Substitutions in an antibody Fv directed at a Fur family regulator

The starting design is an antibody Fv that sits against a helical stretch of a Lactobacillus-group (Lentilactobacillus) Fur family transcriptional regulator and reaches onto the neighboring strands and loops. None of these binders has been made or assayed, and all structures and binding effects are predictions.

Target sequence: MPAAIEQATKVLKENNFKITKQRRAMIEFLVGTATHKFVEVTSIDDFMRKTFPNMSHNTIYRNISEFANLGIVERQVQGDRASVKFQCDFQHEHHHHFICSNCGKVIELKDCPLSPEITSQLAGCEVTGHLFQIYGLCPQCVNLMNN

Starting design: VH: QVQLQQSDAELVKPGASVKISCKASGYTFTDLEIHWAKQKPEQGLEWIGYIDPEDGETKYNEKFKGKATLTADKSSSTAYMQLNSLTSEDSAVYFCKRDDGKHWGQGTTLTVSS VL: DIQMTQSPASLSVSVGETVTITCRASENIFNALAWYQQKQGKSPQLLVYAASNLADGVPSRFSGSGSGTQYSLKINSLQSEDFGSYYCQHFDPLPETFGGGTRLEIK

The predicted pose of the binder on its target:
Amino acid sequence: MPAAIEQATKVLKENNFKITKQRRAMIEFLVGTATHKFVEVTSIDDFMRKTFPNMSHNTIYRNISEFANLGIVERQVQGDRASVKFQCDFQHEHHHHFICSNCGKVIELKDCPLSPEITSQLAGCEVTGHLFQIYGLCPQCVNLMNN
Amino acid sequence: QVQLQQSDAELVKPGASVKISCKASGYTFTDLEIHWAKQKPEQGLEWIGYIDPEDGETKYNEKFKGKATLTADKSSSTAYMQLNSLTSEDSAVYFCKRDDGKHWGQGTTLTVSS
Amino acid sequence: DIQMTQSPASLSVSVGETVTITCRASENIFNALAWYQQKQGKSPQLLVYAASNLADGVPSRFSGSGSGTQYSLKINSLQSEDFGSYYCQHFDPLPETFGGGTRLEIK
């Protein structure tokens, strides 16, 4: 946890962002709540405005955009709701996830699904990227639905 | 009660400069950026830029760089926008607003006429 | 810069009808979108922030929705005080951009 906060702070400093108490608090909240799942932006907004009552909603969204552009967080939309996950490994450039549709829990998939079987179908193509996500219910949410 | 009170309408000649004020009350002036927008009569809105009153940091729409200069005075809780080298294309209503969009000034009408 | 395409440009409707106004962004804005109402001769008033969150004091007949590049403002059971102009606006990334507006008139 302290190492992840220090890494994010270092990335901000290296890109000429001030480490304001608002940015620090947002990073600490994200590390504590969004390292292993996507968290709705409204939850981040609620926390930030409880701690900083006069903070603009728009500033919270812009800070999240800054963090995303620097690779500190991932952004996603589930339904009509924006959500964010803290990037726990700054060395990886691609995202392979299982995402719980109910609670937002993320399980990282370590193997790249872009296999020789798939890439052989693209002979002569230049592949510039891919997205791989599996949606369903995590074990905890499966148990809740069965009760 | 939050209020942004703008200065009165201006009638000016081409080539002049004008400085529009936006006085904030009812909240801590340095807590939120002040944005400025331009609206020609019966037309849409155009974002000019913002100033952070705490440290004076500004961001500008590229279209208004060189045209607009944003400043803020903490002691009077007042933001200012100076418009330079005025032409008839600068005739519009100008608004200040808080970053959160919850409070807007009443608008200042600028008329540039020879 | 992000282009905001708002439609329709105008609507003529009766009290009690349901109205939908749309905005399309030229690229994903991740719900960084606000809706404003403006009466003639007045300043804009915030209706919705962050795509779907109703501003304080705004009647529940207003709702915002959408994500990515496509966003909507819905007015259920239109009231006489709802006539006026409506604007969408994205607030990230900079520069902020407003939609062209929708003039809502009584039929």
């Amino acid at each position: 946890m302290p190492a992840a906060i220090e890494q994010a702070t270092k990335v901000l400093k290296e890109n000429n962002f001030k480490i304001t108490k608002q940015r620090r608090a947002m990073i600490e909240f994200l590390v504590g709540t969004a390292t292993h799942k996507f968290v709705e932006v409204t939850s981040i907004d609620d926390f930030m405005r409880k701690t900083f009552p006069n903070m603009s909603h728009n500033t919270i969204y812009r800070n999240i955009s800054e963090f995303a552009n620097l690779g500190i967080v991932e952004r996603q939309v589930q339904g009509d709701r924006a959500s964010v996950k803290f990037q726990c490994d700054f060395q990886h450039e691609h995202h392979h996830h299982f995402i719980c549709s109910n609670c937002g829990k993320v399980i990282e998939l370590k193997d790249c699904p872009l296999s020789p079987e798939i890439t052989s179908q693209l002979a002569g193509c230049e592949v510039t990227g891919h997205l791989f996500q599996i949606y369903g219910l995590c074990p905890q949410c499966v148990n809740l639905m069965n009760n | 009660q939050v209020q942004l009170q703008q200065s009165d309408a201006e009638l000016v000649k081409p080539g002049a400069s004008v400085k529009i004020s936006c006085k904030a009350s009812g909240y801590t002036f340095t807590d939120l950026e002040i944005h400025w927008a331009k609206q020609k009569p019966e037309q849409g809105l155009e974002w000019i830029g913002y100033i952070d009153p705490e440290d004076g940091e500004t961001k500008y729409n590229e279209k208004f760089k060189g045209k607009a200069t944003l400043t803020a005075d903490k002691s009077s809780s007042t933001a200012y926008m100076q418009l330079n080298s005025l032409t008839s294309e600068d005739s519009a209503v100008y608004f200040c607003k808080r970053d959160d969009g919850k409070h807007w000034g009443q608008g200042t009408t600028l008329t540039v006429s020879s | 810069d992000i282009q905001m395409t708002q439609s329709p440009a105008s609507l003529s409707v009766s009290v009690g009808e349901t109205v939908t106004i749309t905005c399309r962004a030229s690229e994903n804005i991740f719900n960084a979108l606000a809706w404003y109402q403006q009466k003639q001769g007045k300043s804009p008033q915030l209706l919705v922030y962050a795509a779907s969150n109703l501003a304080d004091g705004v009647p529940s007949r207003f709702s915002g929705s959408g994500s990515g590049t496509q966003y909507s403002l819905k007015i259920n059971s239109l009231q006489s005080e709802d006539f006026g102009s409506y604007y969408c606006q994205h607030f990230d990334p900079l520069p902020e951009t407003f939609g062209g507006g929708t003039r809502l008139e009584i039929k």

Binder residues are marked HC or LC for the heavy or light chain and numbered sequentially along each chain. HC Asp99, in CDR-H3, hydrogen-bonds to target Ser56, Asn58 and Thr59 and, like LC Glu96, forms a salt bridge with target Arg62. The light chain covers target His57, Tyr61 and Ser65 on the helix and Arg75 on a strand. Each design is compared with the parent, the best design up to that point.

The first design carries HC Glu33Pro in CDR-H1, where the glutamate only grazes target Thr59. The calculation has no clear preference, and the parent is kept. Proline makes the same marginal contact, suggesting that this position contributes little at this stage.

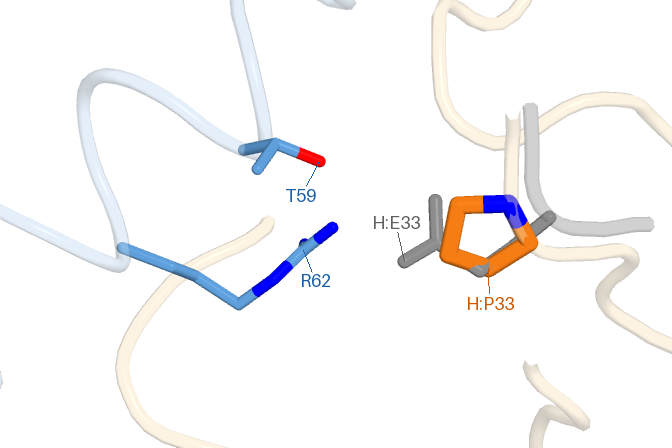
HC Glu33Pro beside target Thr59 and Arg62, with the old side chain gray, the new one orange and target residues blue. Dashes in these pictures mark polar contacts in a single prediction; the discussion ignores those that don't recur across predictions.

The second design combines HC Asp55Thr, LC Phe30Trp and LC Asp92Gln. In the parent, these residues respectively pair with target Lys18, lie against target Arg75, and touch target Arg62 while hydrogen-bonding to Ser65. The combination is inferior by the score. Tryptophan spreads onto target Gln76 and Val77, but the Lys18 salt bridge and Ser65 hydrogen bond disappear, and these losses may outweigh the added surface.

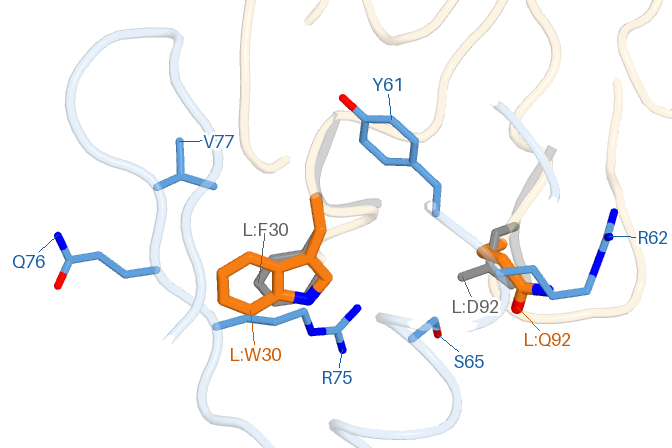
LC Phe30Trp and Asp92Gln with target Arg62, Ser65 and Arg75 to Val77.

HC Lys102Arg next alters a residue close to the like charge of target Arg49, while LC Asp92Asn neutralizes the partner of target Ser65. The calculation disfavors the pair. Arginine finds no stable contact and asparagine preserves the old ones, so the contacts offer no explanation, although losing a negative charge near target Arg62 could matter.

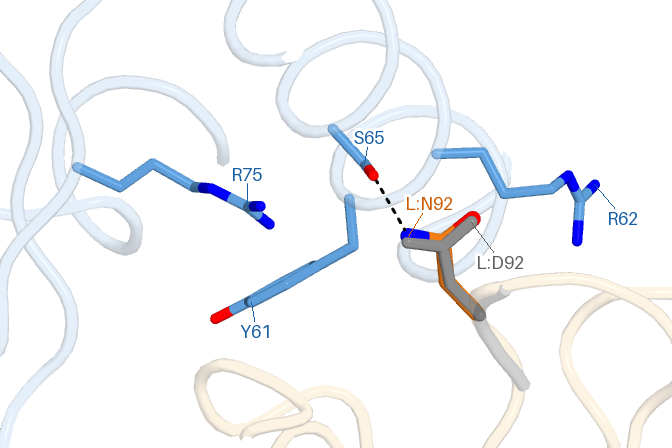
LC Asp92Asn with target Tyr61, Arg62, Ser65 and Arg75.

LC Asp92Asn returns with LC Phe30Tyr, at the target Arg75 contact, and HC Gly101Asn, at a CDR-H3 position with no lasting contact. By the score, this design is far inferior. The new HC asparagine hydrogen-bonds to target Asn58 and the tyrosine reaches target Val77, but LC position 92 leaves target Arg62 and HC Asp100 leaves target Ser56. The loops may have shifted, though no single substitution can be blamed.

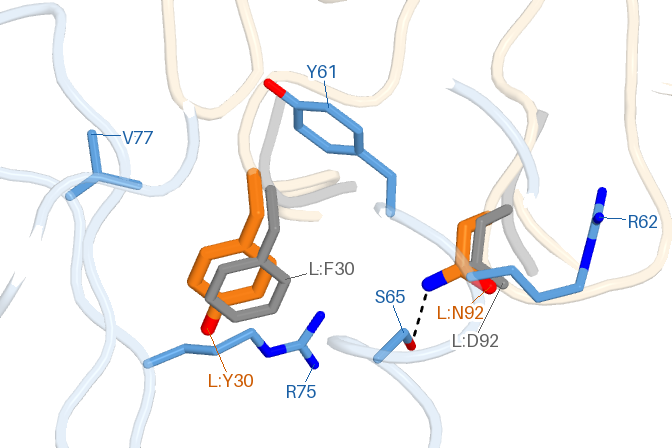
LC Asp92Asn and Phe30Tyr with target Arg62, Ser65, Arg75 and Val77.

LC Asn31Asp changes a CDR-L1 residue that hydrogen-bonds to the backbone of target Asp80. This design is favored by the calculation and becomes the parent. The aspartate rests on target Ala82 and bonds to its backbone, while LC Phe30 gains target Gln76 and LC Ser52 bonds to target Arg81. A carboxylate is a good acceptor for a backbone NH, and it probably also suits a strand region bearing arginines.

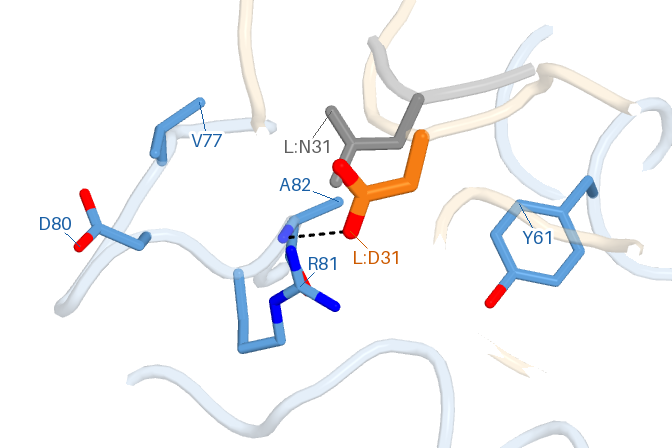
LC Asn31Asp with target Val77, Asp80, Arg81 and Ala82.

LC Phe30Met and Phe91Leu then replace two aromatic rings, the first lying across target Arg75 to Val77 and the second, in CDR-L3, against target Asn58 and Tyr61. The calculation strongly disfavors the result and yields no reliable binding arrangement. Aliphatic chains may be poor substitutes for a flat face at one or both sites.

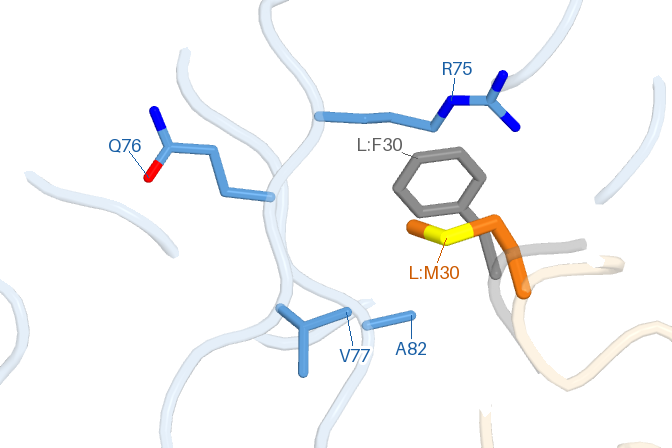
LC Phe30Met with target Arg75, Gln76, Val77 and Ala82.

Another design pairs LC Phe30Leu at the same strand contact with LC Asp92Asn beside target Arg62 and Ser65. It is markedly inferior by the score. Asparagine keeps the aspartate's contacts, but leucine reaches only target Arg75, and LC Asp31 no longer rests on target Ala82. A weaker predicted hold on the strands plausibly contributes.

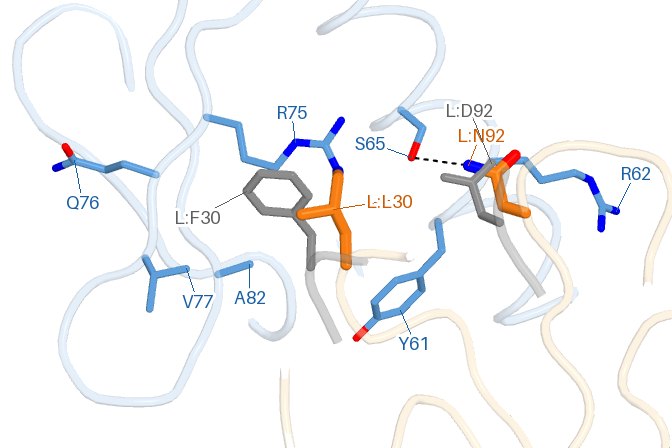
LC Phe30Leu and Asp92Asn with target Arg62, Ser65, Arg75 to Val77 and Ala82.

LC Phe91Arg puts a charge in place of the ring that meets target Asn58 and Tyr61. The calculation weighs heavily against it, and the complex cannot be placed with confidence. The likely cost is lost aromatic packing together with a positive charge near target Arg62.

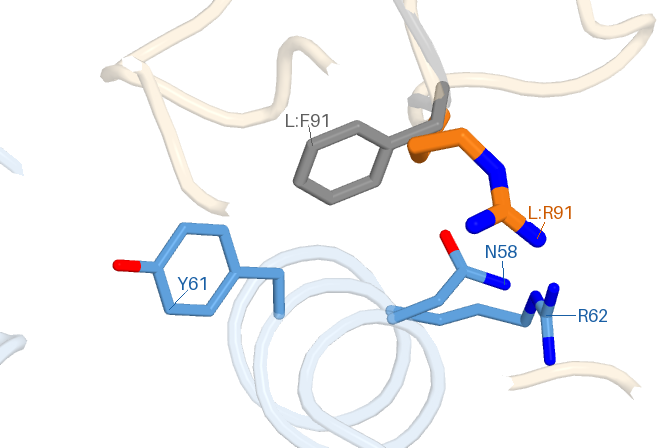
LC Phe91Arg with target Asn58, Tyr61 and Arg62.

LC Phe91Trp enlarges that ring, accompanied by HC Asp99Arg in the hydrogen-bond network around target Ser56 and Thr59, and HC Asp100Ser, which also borders target Ser56. This design scores as far inferior, with no dependable docking. Crowding and charge repulsion at target Arg62 are both possible causes.

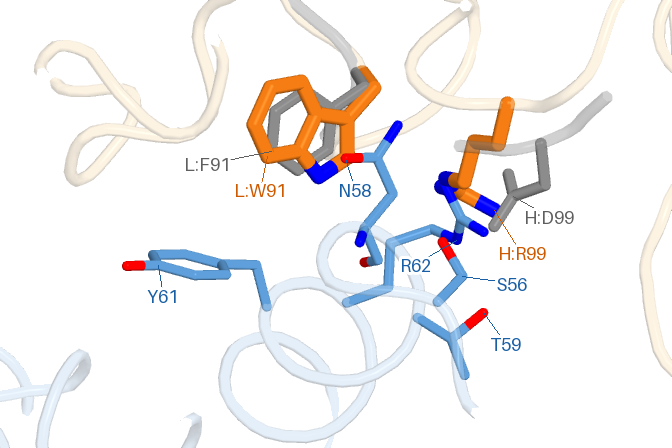
HC Asp99Arg and LC Phe91Trp, laid onto the parent's pose, with target Ser56, Asn58, Thr59, Tyr61 and Arg62.

LC Asn28Phe and Asp92Trp introduce aromatics at a faint contact with target Val77 and at the hydrogen bond to target Ser65. They are strongly disfavored, and the binding mode is left uncertain. Tryptophan may be too bulky for the polar site at position 92, but its effect is not isolated.

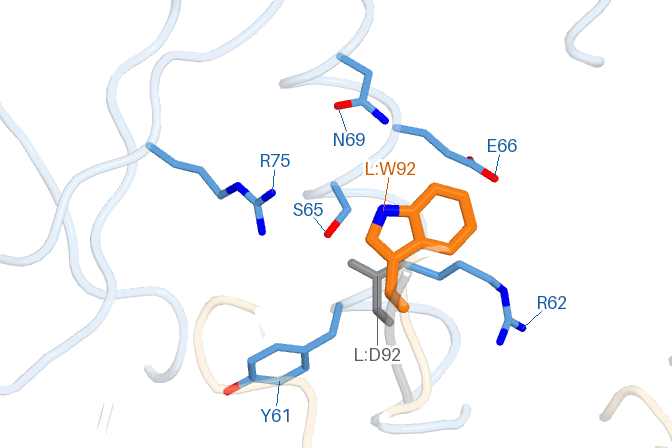
LC Asp92Trp with target Arg62, Ser65, Glu66, Asn69 and Arg75.

HC Asp31Leu changes a hydrogen-bond partner of target Asn54, LC Asp31Asn reverts the residue at target Ala82, and LC Tyr49Met replaces a framework ring against target His57. Together they are much inferior by the score, and no credible complex emerges. The reversion undoes an earlier gain, and the other substitutions may compound that loss.

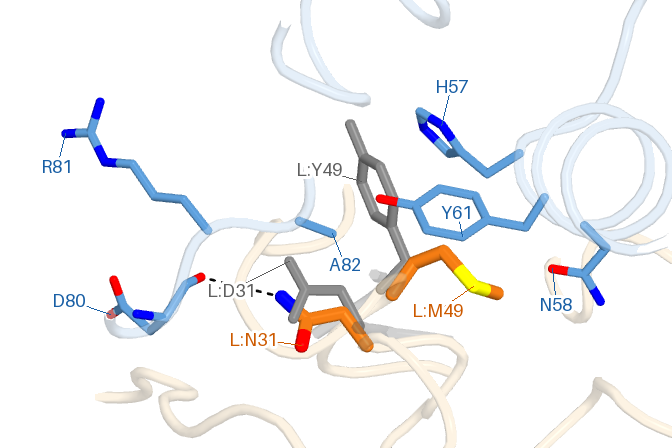
LC Asp31Asn and Tyr49Met with target His57, Asn58, Tyr61 and Asp80 to Ala82.

LC Phe30Tyr and Phe91Met revisit the rings on the target's strand and helix. The parent remains superior. Tyrosine keeps the strand contacts, whereas methionine retains target Asn58 but loses Tyr61. That loss may be the cost, even though LC Ala32 now touches target Tyr61 and HC Glu33 pairs with target Arg62.

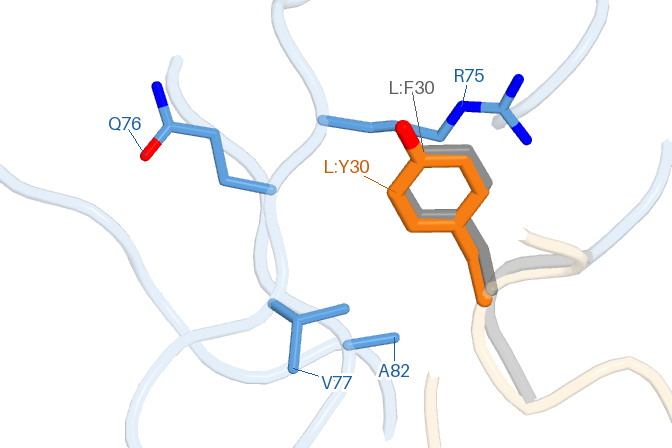
LC Phe30Tyr with target Arg75, Gln76, Val77 and Ala82.

HC Asp99Asn removes the charge that pairs with target Arg62, HC Gly101Asn again adds a side chain where there is no steady contact, and LC Ala50Pro alters a CDR-L2 residue touching target Tyr61. Superior by the score, this design becomes the parent. HC Asn99 preserves the hydrogen bonds, and HC Glu33 takes over the salt bridge. HC Asn101 and LC Tyr49 both bond to target Asn58, and proline contacts target His57 as well as Tyr61. Closer enclosure of the helix probably offsets the lost contacts of HC Leu32 and LC Ser52, although the credit cannot be divided among the substitutions.

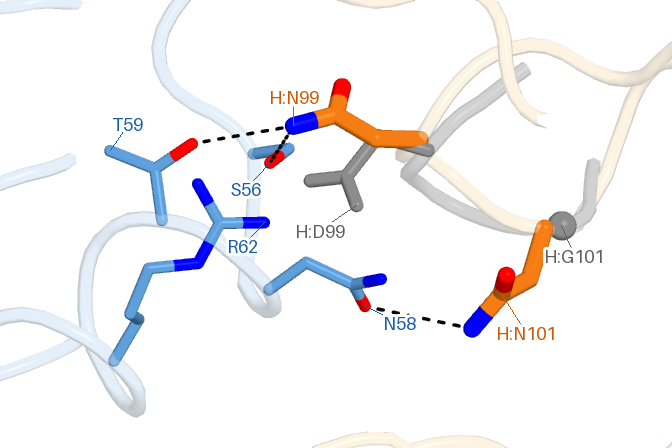
HC Asp99Asn and Gly101Asn with target Ser56, Asn58, Thr59 and Arg62.

LC Leu33Val and Pro93Asn change residues in CDR-L1 and CDR-L3 that make no sustained contact. The calculation favors them, and both are carried forward. Valine remains off the target and asparagine merely brushes target Ser65. However, LC Asp92 adds a backbone hydrogen bond to target Ser65, LC Ala32 meets target Tyr61, and HC Leu32 regains target Ser56. The benefit seems indirect, perhaps arising from loop geometry.

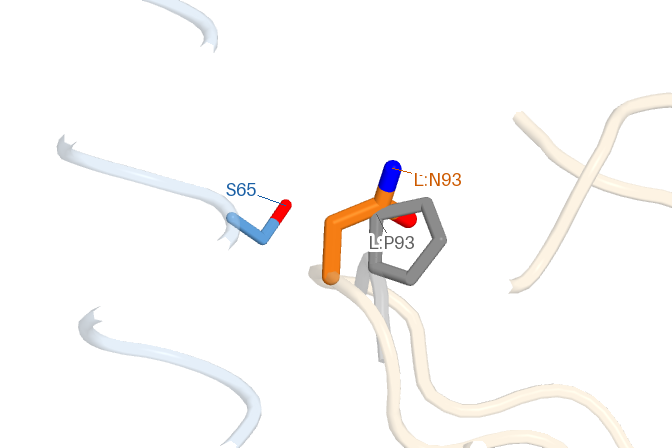
LC Pro93Asn beside target Ser65.

HC Asn99His and LC Ala32Trp enlarge the residues facing target Ser56, Asn58 and Thr59 and target Tyr61, respectively. The design is heavily disfavored and has no well-defined placement. One or both sites probably lack room for a ring.

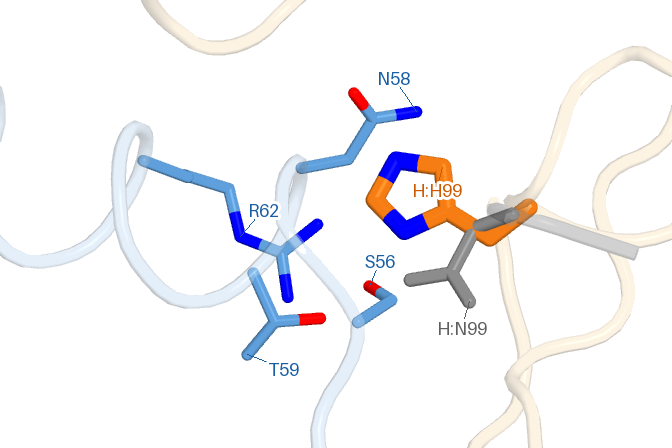
HC Asn99His with target Ser56, Asn58, Thr59 and Arg62.

The best design overall therefore carries HC Asp99Asn and Gly101Asn with LC Asn31Asp, Leu33Val, Ala50Pro and Pro93Asn. It is far superior to the start by the score, and its interface is predicted with confidence.

Final design: VH: QVQLQQSDAELVKPGASVKISCKASGYTFTDLEIHWAKQKPEQGLEWIGYIDPEDGETKYNEKFKGKATLTADKSSSTAYMQLNSLTSEDSAVYFCKRNDNKHWGQGTTLTVSS VL: DIQMTQSPASLSVSVGETVTITCRASENIFDAVAWYQQKQGKSPQLLVYPASNLADGVPSRFSGSGSGTQYSLKINSLQSEDFGSYYCQHFDNLPETFGGGTRLEIK

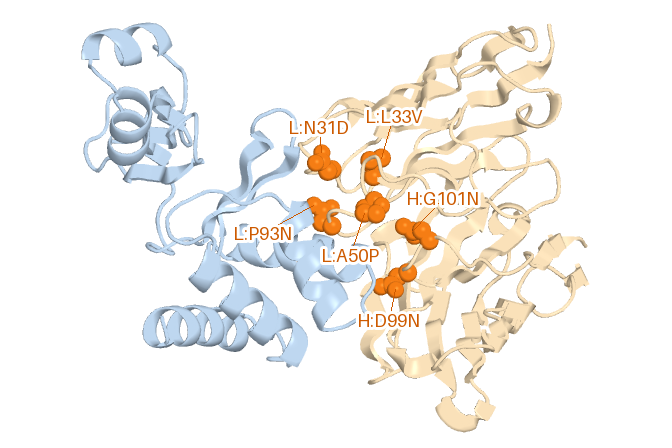
The final complex, with the target pale blue, the binder pale orange and side chains that differ from the start as orange spheres.

The predictions favor a binder that surrounds the target's helix with compact polar groups and a few well-placed rings. Asparagines at HC 99 and 101 supply hydrogen bonds around target Ser56, Asn58 and Thr59, supported by LC Tyr49. Target His57 and Tyr61 suit close packing from LC Pro50, with LC Phe91 and a small LC Ala32 also against Tyr61. On the strands, the preferred residues are LC Phe30 across target Arg75 to Val77 and LC Asp31 at the backbone of target Ala82. Acidic side chains meet the target's positive charges: HC Glu33 and LC Glu96 at Arg62, HC Asp55 at Lys18, and LC Asp92 at Arg75, where it also bonds to Ser65. The predictions argue against placing positive charge near target Arg62, replacing LC Phe30, Phe91 or Asp92, and adding bulk at HC 99 or LC 32, although most of these cautions rest on combined substitutions.